A tyrosine on one of the target's helices sits amid the site where this nanobody was modelled, with hydrophobic and charged side chains around it. The target is a bacterial carboxymuconolactone decarboxylase-like domain-containing protein.

Target: MSNEEARKRTQETAKRLFAGGAKLDPPYLLWREFDRDLANDFSMFITGNLYSRTVLTLPERQMVACAMLAALRAGDELRLHVNAALNVGCDPKKLAEVFFQVATYAGMPAVNEALHVYKEVLTERGQWPLK

Starting nanobody: QVQLQESGGGLVQAGGSLRLSCAASGRTDDFNVMGWFRKAPGKEREFVAAILLFYDVIYYADSVKGRFAFSRDNAKNTVYLQMNSLKPEDTAVYYCVAGELSSGSLRRYKKYNYWGQGTQVTVSS

Predicted starting complex, target first:
């Protein structure tokens, strides 16, 4: 696949994931401060090549990402991906269930932290309480 | 060198619309962000909107979100700002900007290397 094709897929996927405006900086900007080539390569691999795959739909893929980030206790990155999940049409009740499932491998403190982040994001978007 | 040329400003009644354009020329691979700032008399320069070119992702100031639409012509180094539902408080000189930005800097006017000459937008009540 040409760099131009990977770049176009990166842009198409990023528009879906990062919809909703200037509140969130993608980690790409931080990566660029260290190395422009690596930032571009990682962005094309992750956003362009991995997140554009269709074996999982994009909402399903974002639910998987949210579960892993909750388990890792990566709150800032989780906030980014909760927004991405909602932007791509993930069912908010399904996403809540994903966070409860995290208990099976990461325990209730990880669940509680993820639910706090999720409630904050839902509130900011005018989607709290869940229907 | 990078040069930015704005157009499309003018006088419009409140509730009206204007479309600003900005064409970039020169070494356009020297920047990763294009955007718009505005300056009203007696106020500091205010962030309006920006696009992160690698992702083609757009950021808006809260004060304009939902009313302004930023877009880019992929075949040209040209960006547009569609301004709808204009209010008197939108009156300002609008500047097209470009820069090599880092994390946390998209909203900070001092981080932009290239500035257009500005175009006046006046919104009458």
């Amino acid at each position: 696949m040409s760099n131009e094709e990977a770049r176009k897929r990166t842009q198409e996927t990023a528009k879906r994931l990062f919809a909703g405006g200037a509140k969130l900086d993608p980690p790409y900007l931080l990566w660029r401060e260290f190395d422009r080539d690596l930032a571009n390569d990682f962005s094309m691999f992750i956003t362009g090549n991995l997140y554009s795959r269709t074996v999982l739909t994009l909402p399903e893929r974002q639910m998987v990402a949210c579960a892993m980030l909750a388990a890792l206790r990566a709150g800032d990155e989780l906030r980014l991906h909760v927004n991405a999940a909602l932007n791509v049409g993930c069912d908010p009740k399904k996403l809540a269930e994903v966070f409860f499932q995290v208990a099976t491998y990461a325990g209730m403190p990880a669940v509680n932290e993820a639910l706090h982040v999720y409630k904050e994001v839902l509130t900011e978007r005018g989607q709290w309480p869940l229907k | 060198q990078v040069q930015l040329q704005e157009s499309g400003g003018g006088l419009v009644q409140a509730g009206g619309s204007l479309r600003l354009s900005c064409a970039a020329s020169g070494r356009t691979d020297d920047f990763n962000v294009m955007g718009w700032f505005r300056k009203a008399p007696g106020k500091e320069r205010e962030f309006v909107a920006a696009i992160l070119l690698f992702y083609d992702v757009i950021y808006y100031a809260d004060s304009v979100k939902g009313r302004f639409a930023f877009s880019r012509d992929n075949a040209k180094n040209t960006v547009y700002l569609q301004m709808n539902s204009l209010k008197p408080e939108d009156t300002a000189v609008y500047y097209c900007v470009a820069g090599e930005l880092s994390s946390g800097s998209l909203r900070r006017y001092k981080k932009y290397n290239y500035w257009g000459q500005g175009t006046q937008v006046t919104v009458s009540s």

Every complex here was modelled, and every binding outcome is a prediction, not a measurement. Numbering runs sequentially along each chain, with no antibody scheme. Changes were always to the binder, and the contact partners named are the target's. Each round was compared with the baseline, the best design up to then.

The first round combined Phe54Gly and Tyr59Phe in CDR2 with Gly104Asn and Leu106Met in CDR3. Phe54 had lain against that tyrosine, Tyr28, and against Arg7, Asn40 and Ser43. Tyr59 had hydrogen-bonded to Leu24's backbone and Gly104 to Asp25, while Leu106 grazed Asp25 and Leu29. The predicted effect was strongly unfavorable for binding. No reliable pose emerged, and no single change could be blamed.

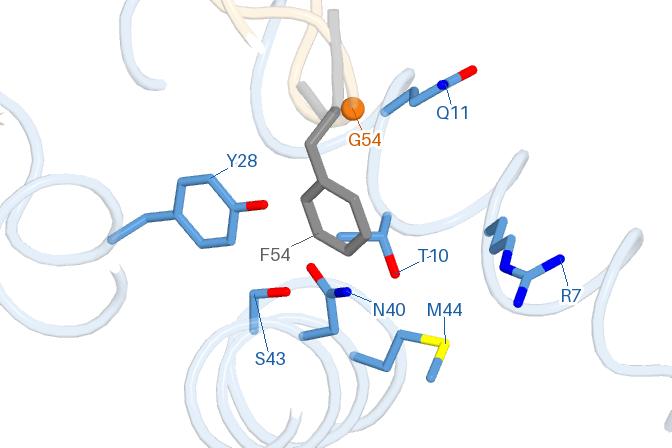
Phe54Gly near target Arg7, Tyr28, Asn40 and Ser43, with the old side chain gray, the new orange and target residues blue. In every panel, a dashed line is a polar contact in that particular model; the text follows the consensus of the predictions, so the two can differ.

Next came Phe54Ala, Leu101Glu and Gly104Arg, again replacing the ring beside Tyr28 and the glycine bonded to Asp25, plus a CDR3 leucine that brushed Leu29. Predicted binding got much worse. The model again found no trustworthy placement, casting suspicion on the positions both rounds shared.

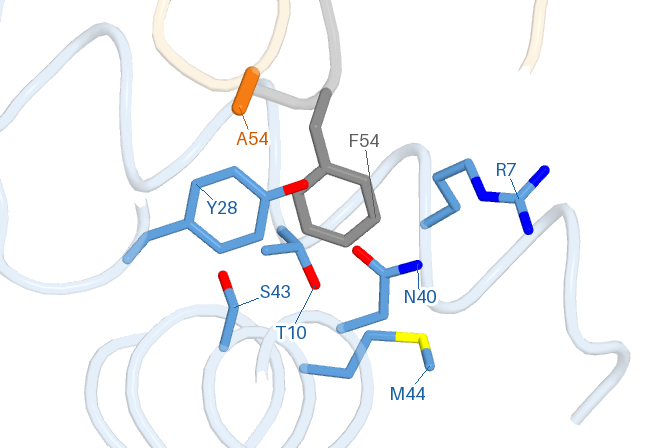
Phe54Ala near target Arg7, Tyr28 and Met44.

Leu101Val, Ser102Val, Ser103Thr and Leu106Ile followed in CDR3. The leucines had grazed Leu29, Ser102 had touched Glu33, and Ser103 had met Leu30 and hydrogen-bonded to Glu33. Predicted affinity went up, and all four entered the baseline. Val101 and Val102 kept their partners, Thr103 made only light contact, and Ile106 made none consistently. All four branch at the beta carbon, which restricts backbone motion, so together they may have steadied the loop.

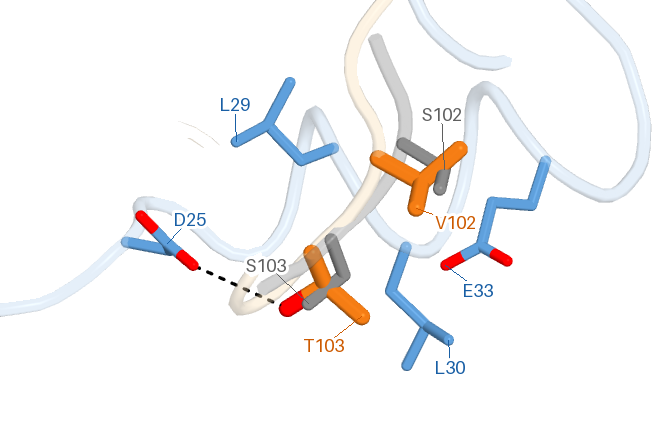
Ser103Thr and Ser102Val near target Asp25, Leu29, Leu30 and Glu33.

Met34Val in CDR1, with Gly99Val and Lys111Ser in CDR3, replaced residues that had no lasting target contact. The predicted verdict was improvement, and all three were carried forward. The new residues also stayed off the target, but binder Asp30 gained a salt bridge to Arg36 while binder Glu100 lost one to Arg32. The benefit was presumably indirect, perhaps through loop shape.

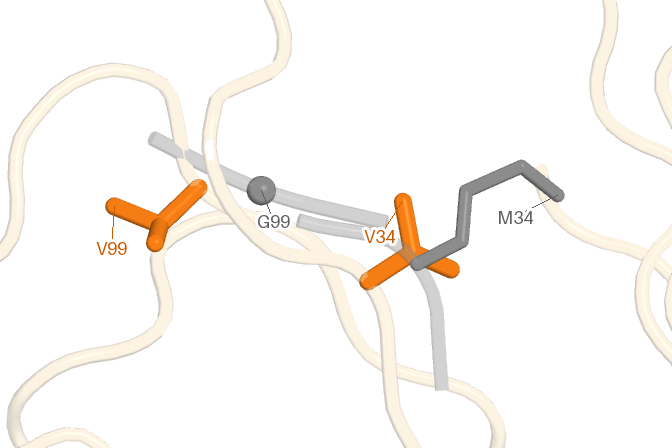
Met34Val and Gly99Val, with no target residue close enough to draw.

Val57Leu lengthened a CDR2 side chain resting on Ala14, Lys15 and Phe18. Predicted binding stayed essentially unchanged, and valine remained. Leucine kept Lys15 and Phe18 but left Ala14, so the extra carbon apparently bought nothing.

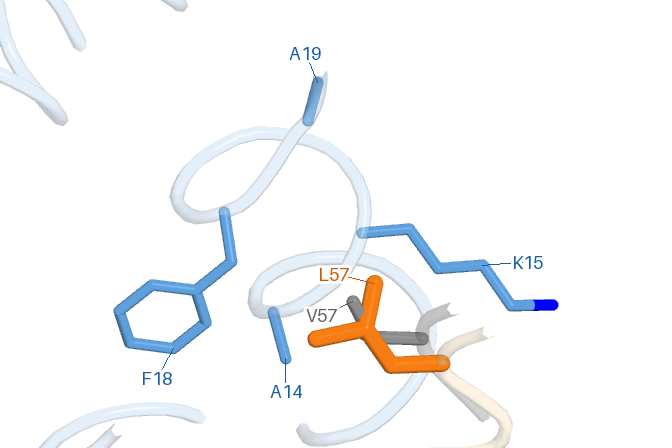
Val57Leu near target Ala14, Lys15, Phe18 and Ala19.

Leu52Ile altered the CDR2 residue lying against Pro26, Tyr28 and Leu29. The predicted effect was favorable, and isoleucine joined the baseline. It kept the same partners, while binder Val57 reached Ala19 and binder Asp30 and Tyr59 gained hydrogen bonds to Arg32 and Phe18. Moving the branch probably seated the loop better on this hydrophobic patch.

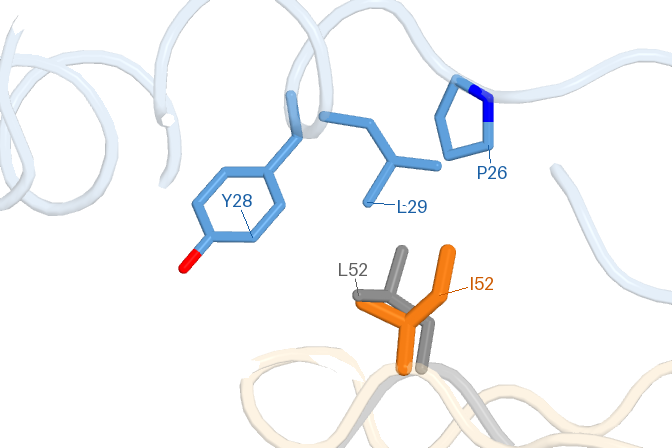
Leu52Ile against target Pro26, Tyr28 and Leu29.

Phe54Ser removed the ring that by then spanned Arg7, Tyr28, Asn40, Ser43 and Met44. Predicted binding got far worse. Serine kept the backbone hydrogen bond to Gln11 and added a bond to Tyr28, but lost the ring's other partners. This lone change suggested that a hydrogen bond could not replace broad aromatic packing, consistent with the glycine and alanine variants.

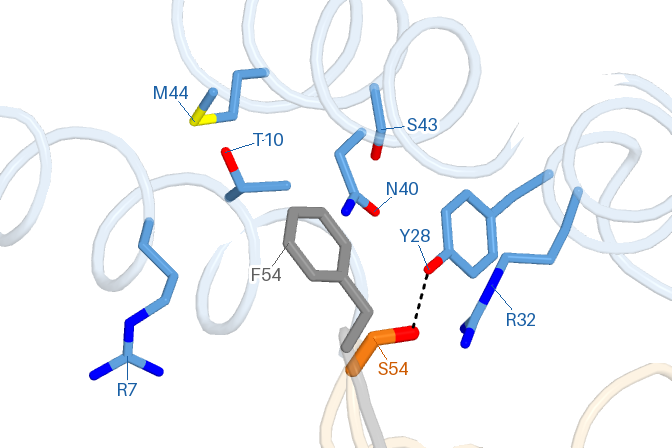
Phe54Ser near target Arg7, Tyr28, Asn40, Ser43 and Met44.

Asn32Met and Val33Asn in CDR1 came with Thr103Arg. Asn32 had rested on Arg32, while Val33 skimmed Leu29 and Thr103 skimmed Glu33. Predicted affinity went down, and the set was dropped. Met32 kept its partner, Asn33 lost touch, and Arg103 formed a salt bridge with Glu33. The contacts did not explain the decline, but a new charge pair evidently guaranteed no gain.

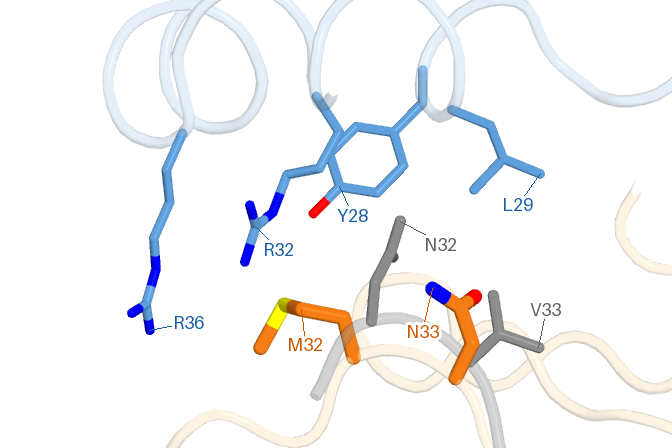
Asn32Met and Val33Asn near target Tyr28, Leu29, Arg32 and Arg36.

Tyr55Phe, Asp56Asn and Tyr59Phe trimmed CDR2's polar chemistry. Tyr55 had lain among Thr10, Ala14, Phe18, Pro26 and Tyr28 and hydrogen-bonded to Ser43. Asp56 had paired with Lys15, and Tyr59 had bonded to Phe18's backbone. The predicted verdict was impairment, so the baseline stood. Both rings still touched the target, but all three polar links vanished, a plausible shared cause.

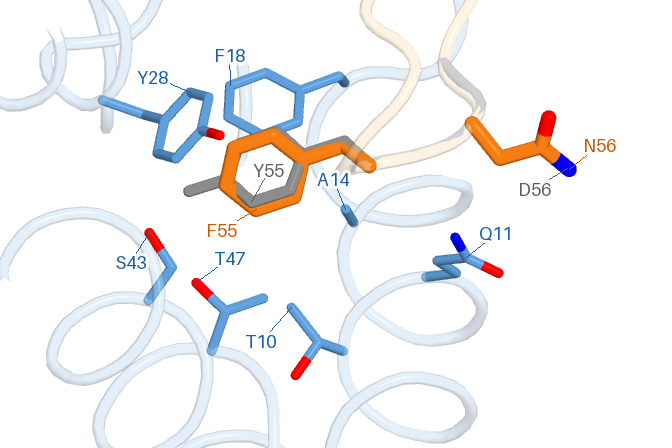
Tyr55Phe and Asp56Asn near target Gln11, Ala14, Tyr28 and Ser43.

Asp30Gly removed a CDR1 side chain salt-bridged to Arg36, at a position also hydrogen-bonded to Arg32. Binding was predicted to persist about unchanged, and aspartate stayed. Glycine kept the backbone bond to Arg32. The salt bridge was apparently worth little, as often happens when water competes for the charges.

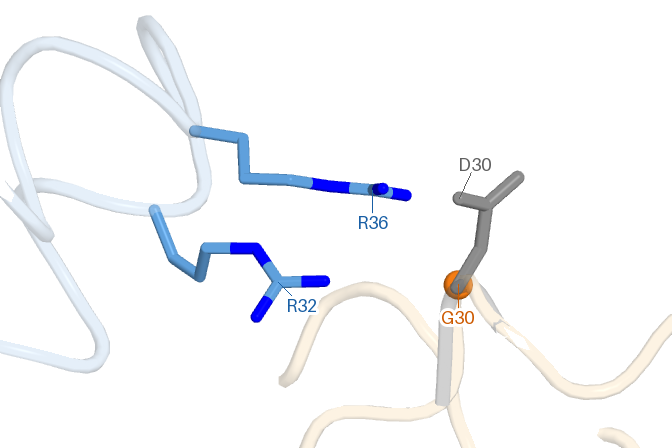
Asp30Gly near target Arg32 and Arg36.

Asp56Glu extended the acid that touched Gln11 and paired with Lys15. The predicted effect was roughly neutral, leaving the baseline alone. Glutamate preserved the salt bridge, probably because the flexible lysine could meet either length.

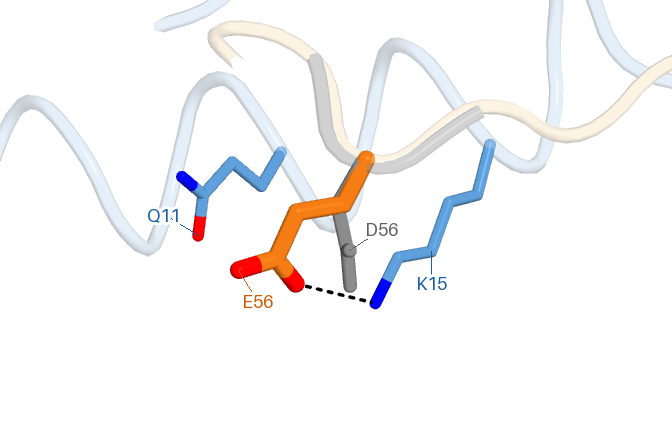
Asp56Glu near target Gln11 and Lys15.

Tyr59Val, Val102Leu and Arg107Tyr came together. Tyr59 had held Phe18, Val102 had touched Leu29, and CDR3's Arg107 had lain along Lys23 and paired with Asp25. Predicted binding got much worse. Leu102 kept Leu29, Val59 shifted to Leu24, and Tyr107 bonded to Leu24's backbone. Salt bridges to Asp25 and, from binder Asp62, to Lys23 disappeared, so a looser hold on this target loop may have contributed.

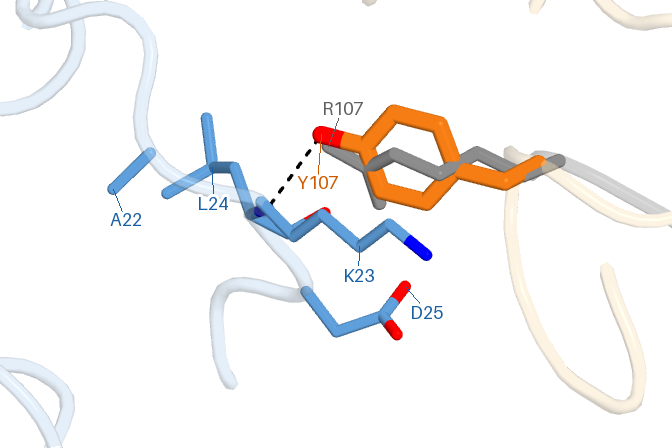
Arg107Tyr near target Ala22, Lys23, Leu24 and Asp25.

Val33Tyr put a large ring where valine had only grazed Leu29. Predicted affinity fell steeply. Tyrosine made fuller contact with Leu29, but binder Phe54 lost Met44, Val57 lost Ala19, and Tyr59 lost its bond to Phe18. The bulk probably nudged CDR2 out of position.

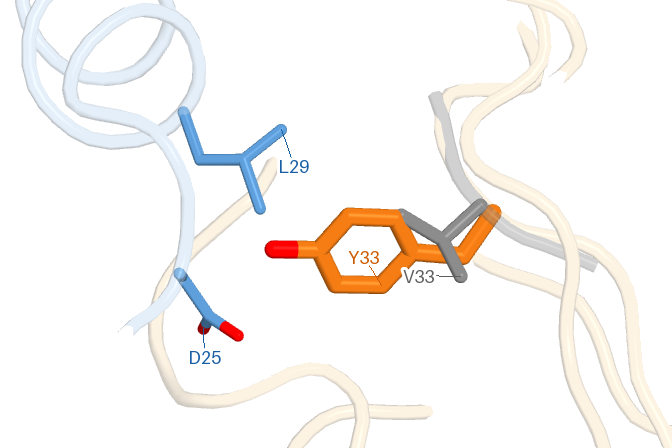
Val33Tyr near target Asp25 and Leu29.

Asp30Tyr, Asp56Leu and Thr103Asn replaced the acids paired with Arg36 and Lys15 and the threonine brushing Glu33. The predicted verdict was severe impairment. No dependable pose remained to inspect. Since glycine had been tolerated at binder position 30, losing that charge alone was an unlikely explanation.

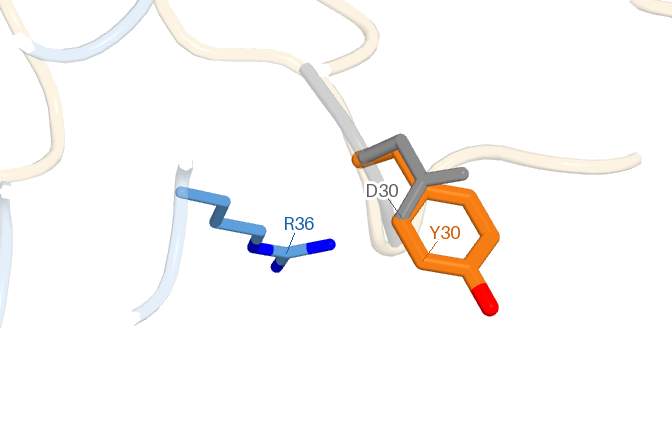
Asp30Tyr, laid onto the baseline's pose, near target Arg36.

Asn32Asp, Ile52Asn and Ile106Leu altered all three loops. Asn32 had touched Arg32, Ile52 had covered Pro26, Tyr28 and Leu29, and Ile106 had come to rest on Asp25 with a backbone hydrogen bond. Binding was predicted to weaken greatly. Asp32 kept its partner, Leu106 moved to Leu29, and Asn52 only skimmed Tyr28 and Leu29. A polar amide on that hydrophobic patch was a likely cause, though it was not tested alone.

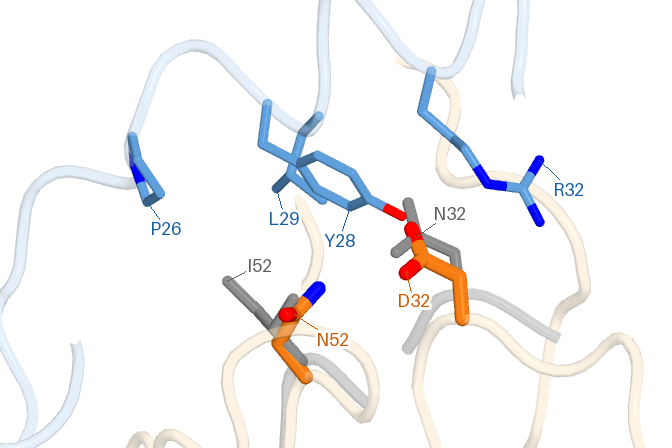
Asn32Asp and Ile52Asn near target Pro26, Tyr28, Leu29 and Arg32.

Val33Phe, Phe54Asp, Tyr59Val and Thr103Arg replaced the light contacts with Leu29 and Glu33, the ring beside Tyr28, and the tyrosine holding Phe18. The predicted effect was strongly unfavorable. The complex could not be modelled with confidence. Adding a ring at binder position 33 and removing the one at 54 had each been costly alone, so either might have sufficed.

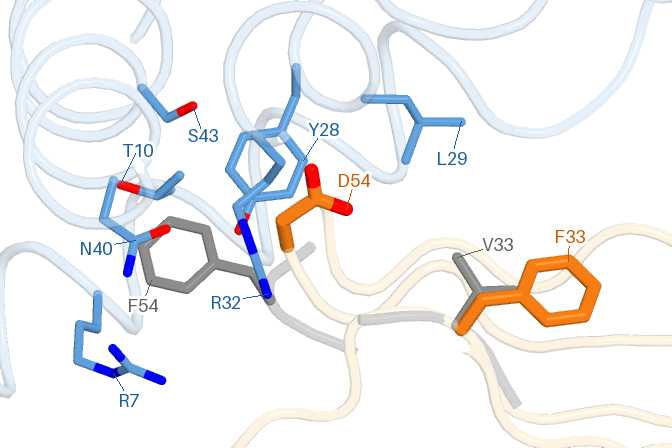
Phe54Asp and Val33Phe, laid onto the baseline's pose, near target Arg7, Tyr28, Leu29 and Ser43.

The best design was therefore the baseline reached with Leu52Ile, also carrying Met34Val, Gly99Val, Leu101Val, Ser102Val, Ser103Thr, Leu106Ile and Lys111Ser. It was predicted to bind far better than the start, with a confidently modelled interface.

Final nanobody: QVQLQESGGGLVQAGGSLRLSCAASGRTDDFNVVGWFRKAPGKEREFVAAIILFYDVIYYADSVKGRFAFSRDNAKNTVYLQMNSLKPEDTAVYYCVAVEVVTGSIRRYKSYNYWGQGTQVTVSS

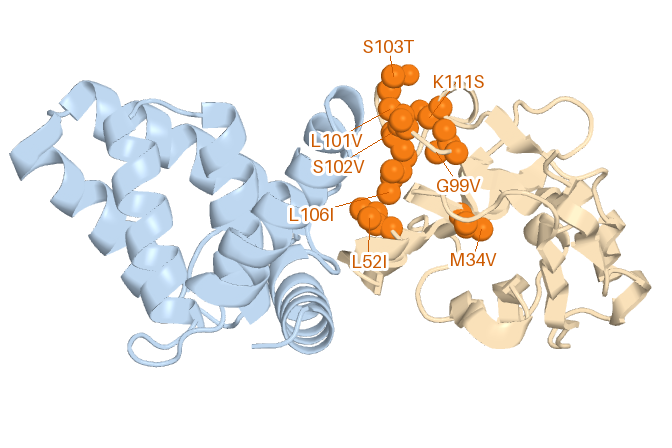
The final complex, target pale blue and binder pale orange, with side chains that differ from the start as orange spheres.

The predictions favored a binder anchored by CDR2 around target Tyr28, with phenylalanine at binder position 54 and isoleucine at 52. Evidence from combined changes also supported tyrosines at 55 and 59 for hydrogen bonds to target Ser43 and Phe18, an acid of either length at 56 facing Lys15, and arginine at 107 facing Asp25. Beta-branched residues in and around CDR3 were favored as groups, while the binder's Asp30 side chain was dispensable. The predictions argued against small or polar replacements at 54, a ring at 33 and probably a polar residue at 52, and against counting any new contact as a gain when it disturbed the existing fit.